The nanobody in this study covered a patch of β-sheet and the adjoining loops on GrlR, a negative regulator of type III secretion, here from Nitrobacteraceae. The patch offered small and nonpolar side chains and exposed backbone, with charged residues around them.

Target sequence: MLQNGLYSIAFNAGLGGSGGAGVVVLCDGVLLGGDSSLLYKGAYSQRDGKFEATVRTSRHANEIPSLFGLDEATLSFAGTIIRGDARGFGASPQVPDIRLEVHLKFRAPI

Starting nanobody: EVQLVESGGGVVQPGGSLRLSCVASRILDDDSFFAWYRQTPGNQRDWLATILGFSIKSYADSVKGRFTVSRDNAKNTVYLQMNSLRPEDTALYYCRDTQYDYWGQGTLVTVSS

Predicted complex (target, then binder):
């Protein structure tokens, strides 16, 4: 099961780009984290060795006044829990060409 | 400081339904996180459900499909709709503002046959 704690994440977009990395805290269905450019805010559930998450990303480095196109995206993740770690895939209808492979690794309890 | 007031608890038969309310003393926005927990005597509080904004929700496995979290920003209120209640759902139910880590005082739910 996914314990409450700090996780590192690695993600890879399947469009020929290299991967990226970030951190998240998982706590009682709450997901909070970020990488060098994005904040992550979301919720996660788990059942029978599987997890699901819905994550809203936003840029944390700027504000650009525009018609709702500033930075916000919502991604849905689903995957498998492996001895307290996890791996899965994410997608968003807002960015249909993106399919993320993600790996979470437990780093510390809270 | 945020104050949270739960209500809607009571006595219900197995298979019944209740809706709990949690009124917050702050304006709820799209970044607000709230959660519902319950506690039986001698045990830690068990997490049940989380809501971020209006539509991003998660549930503990024990209540998934039976409980639904929701909110009404005009009333600064978070709800827990509880259906198909079982005797093991008997507990003191708390809402929590997880953004600022405030708790309500709880509302008692008793499911008795």
């Amino acid at each position: 099961m996914l314990q409450n704690g700090l996780y590192s994440i690695a993600f890879n977009a399947g469009l020929g780009g290299s991967g990226g990395a970030g951190v998240v805290v998982l706590c009682d269905g709450v997901l909070l984290g970020g990488d060098s450019s994005l904040l992550y805010k979301g919720a996660y559930s788990q059942r029978d060795g599987k997890f699901e998450a819905t994550v809203r990303t936003s840029r944390h480095a700027n504000e650009i006044p525009s018609l709702f196109g500033l930075d916000e995206a919502t991604l849905s993740f689903a995957g498998t829990i492996i001895r307290g770690d996890a791996r899965g895939f994410g997608a968003s209808p807002q960015v249909p060409d993106i399919r993320l492979e993600v790996h979470l690794k437990f780093r510390a309890p809270i | 400081e945020v104050q949270l007031v739960e209500s809607g608890g009571g006595v219900v038969q197995p298979g019944g339904s209740l809706r709990l309310s949690c009124v917050a003393s702050r304006i709820l926005d799209d970044d607000s996180f709230f959660a519902w927990y319950r506690q039986t005597p001698g045990n830690q509080r068990d997490w049940l459900a989380t809501i971020l904004g209006f539509s991003i929700k998660s549930y503990a496995d024990s209540v998934k499909g039976r409980f639904t979290v929701s909110r009404d920003n005009a009333k600064n209120t978070v709800y827990l709709q509880m259906n198909s209640l079982r005797p093991e759902d008997t507990a003191l139910y708390y809402c929590r503002d997880t953004q600022y880590d405030y708790w309500g005082q709880g509302t008692l739910v008793t499911v008795s046959s």

Residues were numbered sequentially along each chain, not by an antibody scheme. All structures and binding effects described here came from computation, and none was measured.

At the start, the binder's CDR1 placed D30 and D31 by the target's K41 and R56, and F33 against the target's V30, L32 and K41. CDR2 lay along the target strand from K41 to S45. The binder's Y37, W47 and T50 hydrogen-bonded to target D28, while its D61 and K64 formed salt bridges with target R47 and E52, respectively. Each mutant carried one swap and was compared with the incumbent, the best design up to that point.

## Mutant 1: I56E

The binder's I56, in CDR2, rested against target G42, A43 and T54. With glutamate there, predicted affinity decreased. E56 kept the T54 contact and formed a salt bridge with target R56, but it left G42 and A43, and the binder's D30 lost its own bridge to that arginine. The swap probably gave up nonpolar contact for a charge pair that merely replaced an existing one.

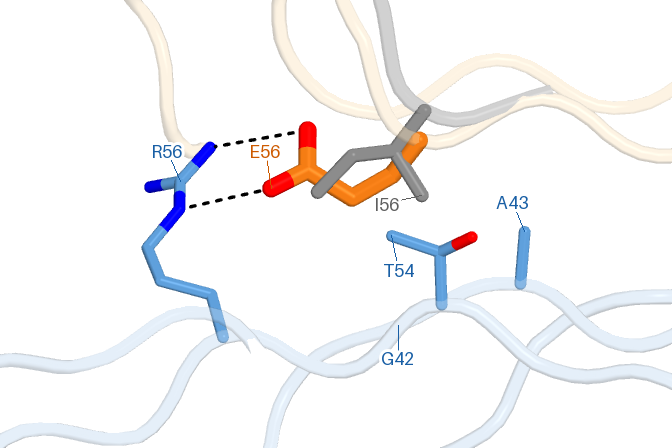
I56E beside target G42, A43, T54 and R56, with the old side chain in gray, the new one in orange and target residues in blue. In every panel, a dashed line is a polar contact in that particular model; the text counts only contacts that most of the models share.

## Mutant 2: L52Q

L52, also in CDR2, lay over target K41 and G42. The glutamine mutant scored below the incumbent. The nanobody was modelled in a different pose, with Q52 touching and hydrogen-bonding to target S76. A polar amide may have been a poor cover for the glycine and the aliphatic stem of the lysine.

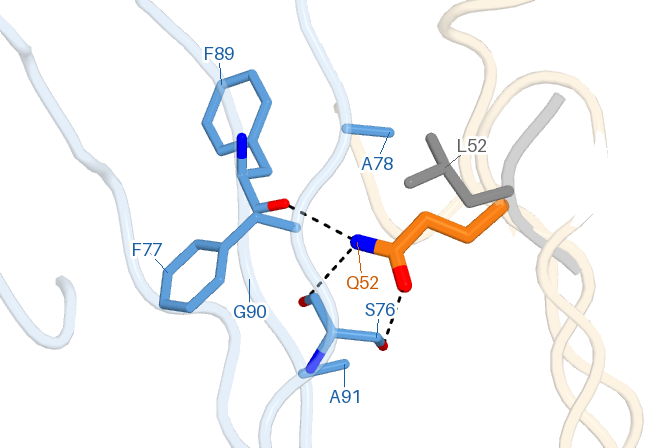
L52Q with target S76, F77, A78 and F89 to A91, the old binder superimposed on the new pose.

## Mutant 3: Y59W

Y59, in CDR2, made a backbone hydrogen bond to target S45. Tryptophan was favored by the calculation, and this mutant became the incumbent. W59 kept the bond, while binder T50 lost contact with target G29 and binder K64 lost its salt bridge to target E52. These contacts did not explain the gain.

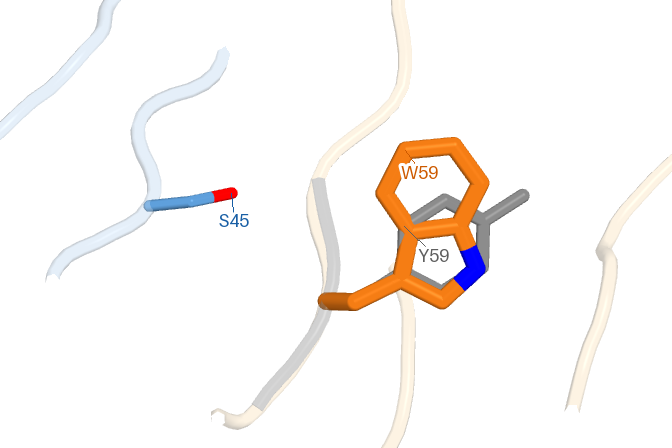
Y59W next to target S45.

## Mutant 4: S58G

The CDR2 residue S58 hydrogen-bonded to the backbone of target G29 and Y44 and sat against A43 and Y44. Glycine was predicted to be very harmful. The pose changed, and G58 had no consistent contact with the target. Removing the hydroxyl and loosening the backbone probably cost the binder an anchor between the target's loop and strand.

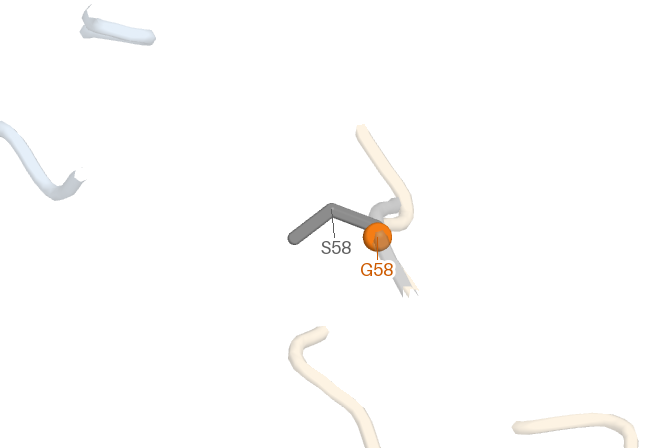
S58G, with the old binder superimposed on the new pose and no target residue near enough to show.

## Mutant 5: F33N

F33, in CDR1, leaned on target V30 and L32 in the incumbent. Predicted binding was sharply reduced by asparagine, and the complex could not be modelled with confidence. A short polar side chain was likely a poor partner for these aliphatic residues.

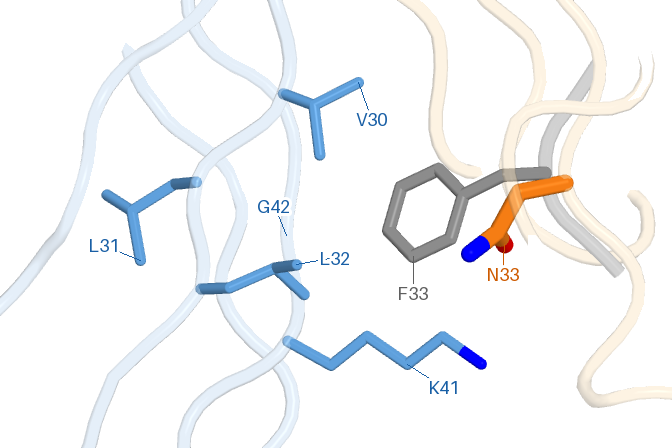
F33N near target V30, L31, L32, K41 and G42.

## Mutant 6: S58H

Histidine replaced the binder serine that linked the backbone of target G29 and Y44. The mutant scored far below the incumbent, and no reliable pose emerged. The ring was probably too bulky for the serine's place and unable to reproduce its hydrogen bonds.

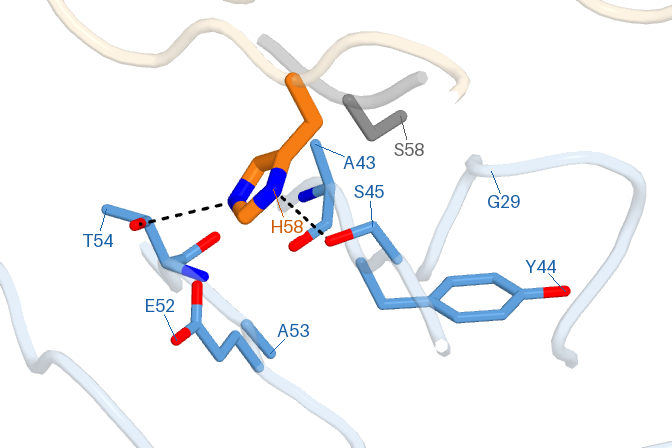
S58H among target G29, A43, Y44, S45, E52, A53 and T54.

## Mutant 7: F33M

Methionine took the place of the binder's ring against target V30 and L32. Predicted binding was essentially unchanged, and the incumbent stayed. M33 touched only L32, while binder T50 picked up a contact with V30. The site apparently accepted a nonpolar side chain without an aromatic ring.

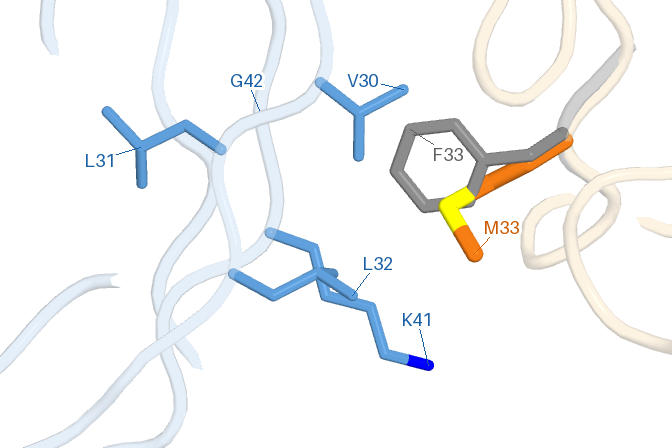
F33M near target V30, L31, L32, K41 and G42.

## Mutant 8: F33W

The same binder phenylalanine, facing target V30 and L32, became tryptophan. The swap was disfavored by the calculation. W33 kept both contacts and also reached target K41, so touching more of the target was not enough. The larger indole may have crowded the site.

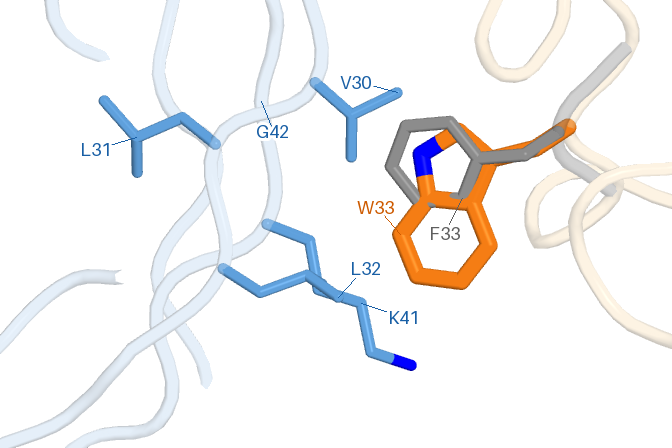
F33W near target V30, L31, L32, K41 and G42.

## Mutant 9: F33I

Isoleucine was next in place of the binder's F33 over target V30 and L32. Predicted affinity increased, and the new incumbent carried Y59W/F33I. I33 touched only V30. A compact, β-branched side chain may have fitted more comfortably, although the contacts alone did not account for the gain.

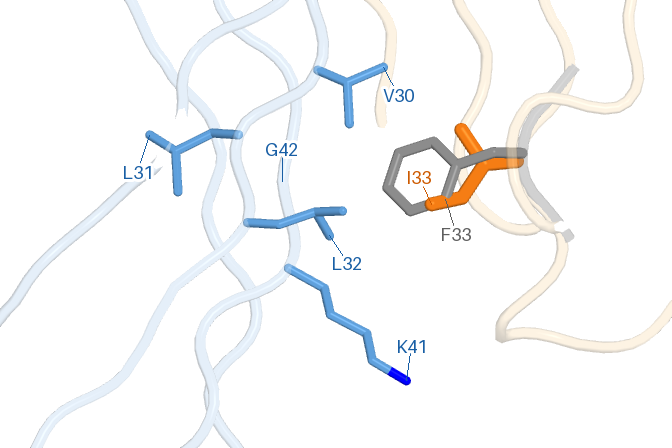
F33I near target V30, L31, L32, K41 and G42.

## Mutant 10: S58H

This swap was repeated on the I33 background, where binder S58 still bonded to the backbone of target G29 and Y44. Predicted affinity decreased steeply. This time there was a pose to inspect: H58 hydrogen-bonded to target A43, S45 and T54 and touched Y44, E52 and A53. Binder T50 and T98 gained contacts with target A43 and V30, respectively.

However, the serine's bonds were gone, as were the hydrogen bonds from binder T50 to target D28 and from binder W59 to target S45. Binder I56 also left target A43. The ring seemed to make its contacts by displacing its neighbors.

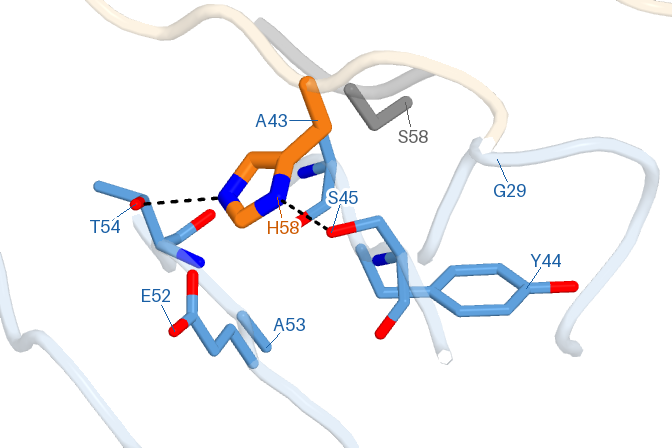
S58H on the I33 background, with target G29, A43, Y44, S45, E52, A53 and T54.

## Mutant 11: D30E

The binder's D30, in CDR1, held target R56 through a backbone hydrogen bond and a salt bridge. Glutamate was predicted to be harmless but no real help, and it was not kept. E30 retained the hydrogen bond without the bridge, and binder S58 gained a contact with target G29. That bridge was perhaps dispensable because binder D31 also paired with the arginine.

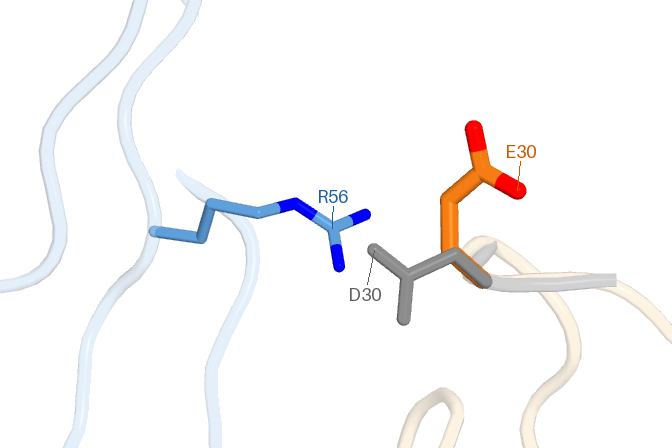
D30E beside target R56.

## Mutant 12: K57T

K57, in CDR2, only grazed target A43. The threonine mutant scored about level with the incumbent and did not replace it. T57 was just as marginal a contact, while binder W59 newly touched target E52. The side chain at 57 probably contributed little to the interface.

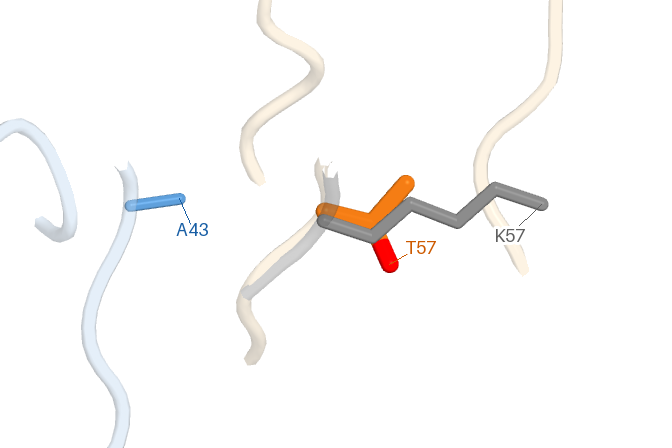
K57T near target A43.

## Mutant 13: L52N

Asparagine replaced the binder leucine covering target K41 and G42. The calculation strongly disfavored it and gave no trustworthy placement of the nanobody. Asparagine is close to leucine in size and shape, so this result, together with L52Q, suggested that the site needed nonpolar character.

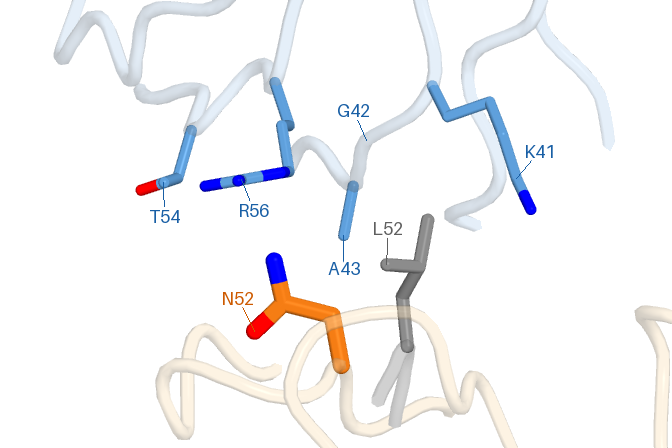
L52N with target K41, G42, A43, T54 and R56.

## Mutant 14: I56V

The binder's I56, spanning target G42, A43 and T54, was shortened by one carbon to valine. Predicted binding was reduced. V56 still met A43 and T54 but no longer reached G42. Since valine is also nonpolar and β-branched, the lost reach was the likely cause.

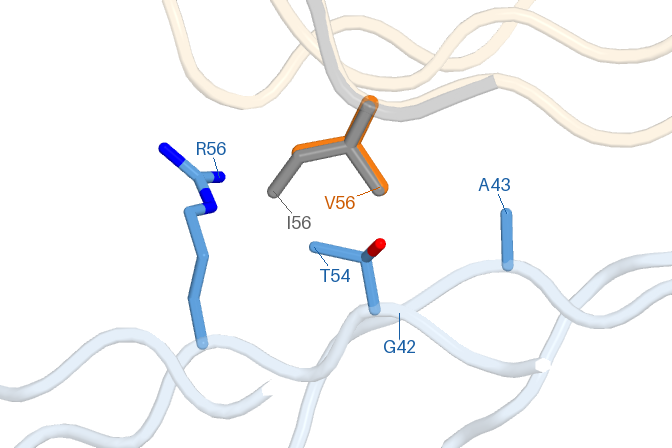
I56V beside target G42, A43, T54 and R56.

## Mutant 15: Q99N

Q99, in CDR3, had no persistent contact with the target. Asparagine was predicted to be helpful, and the incumbent now carried Y59W/F33I/Q99N. N99 made no lasting contact either, though binder S58 gained one with target G29. That contact had also appeared with the neutral D30E, so it was a weak explanation. An indirect effect through the shape of CDR3 was possible but unproven.

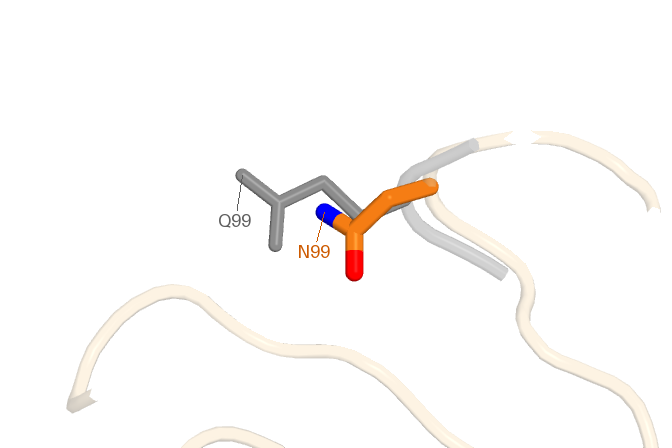
Q99N, with no target residue near enough to show.

## Mutant 16: I56T

Threonine replaced the binder isoleucine lying across target G42, A43 and T54. This mutant scored below the incumbent. Like valine, T56 kept A43 and T54 and lost G42. Every replacement at 56 had given up that contact, which suggested that covering the glycine with a long enough nonpolar side chain mattered.

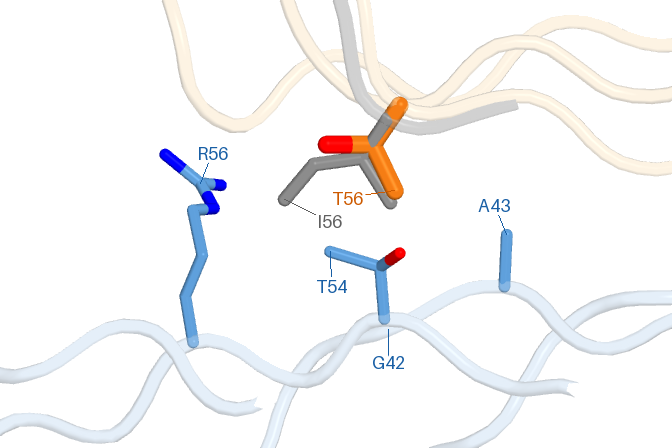
I56T beside target G42, A43, T54 and R56.

## Mutant 17: I33L

The binder's I33, which touched target V30, was exchanged for its isomer leucine. Predicted affinity decreased. L33 also touched V30, so the contacts did not distinguish them. The position of the branch may have mattered, through either side-chain fit or the local backbone preference.

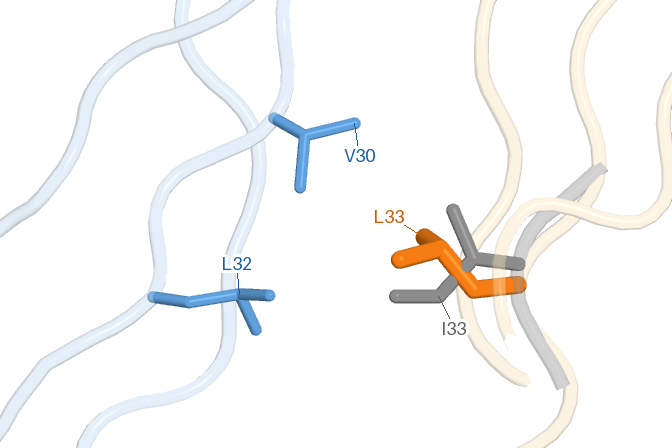
I33L near target V30 and L32.

## What the predictions favored

The best design overall was the Y59W/F33I/Q99N nanobody from mutant 15, which scored far above the start and had a confidently modelled interface.

Final nanobody: EVQLVESGGGVVQPGGSLRLSCVASRILDDDSIFAWYRQTPGNQRDWLATILGFSIKSWADSVKGRFTVSRDNAKNTVYLQMNSLRPEDTALYYCRDTNYDYWGQGTLVTVSS

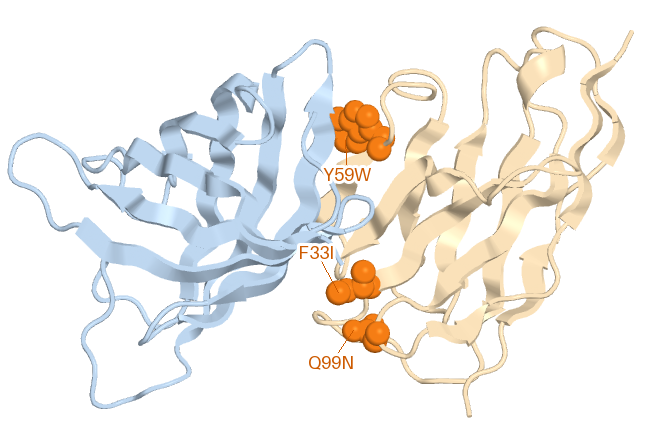
The final complex, with the target in pale blue, the binder in pale orange and the side chains that differ from the start as orange spheres.

The predictions favored a CDR2 closely fitted to the target strand from K41 to S45. Binder position 58 did best as serine, small and able to hydrogen-bond to the backbone of target G29 and Y44. Positions 52 and 56 did best as leucine and isoleucine, covering target K41, G42, A43 and T54. Against target V30, binder position 33 called for a moderately sized nonpolar side chain, with isoleucine the best tried. Binder W59 and N99 were also favored, for unclear reasons, while 30 and 57 tolerated the swaps tested.

Around this core, the final model kept binder Y37, W47 and T50 on target D28, binder D30 and D31 by the target's basic K41 and R56 patch, and binder D61 paired with target R47. Of these binder residues, only D30 was varied. The model also left like charges close together, binder D61 by target D48 and binder K64 by target R47, at an untested cost.

The calculations argued against polar amides at binder positions 33 and 52, tryptophan or leucine in place of isoleucine at 33, shorter or acidic residues at 56, and glycine or histidine at 58. They also disfavored swaps that won new contacts at the expense of the existing nonpolar fit and backbone hydrogen bonds.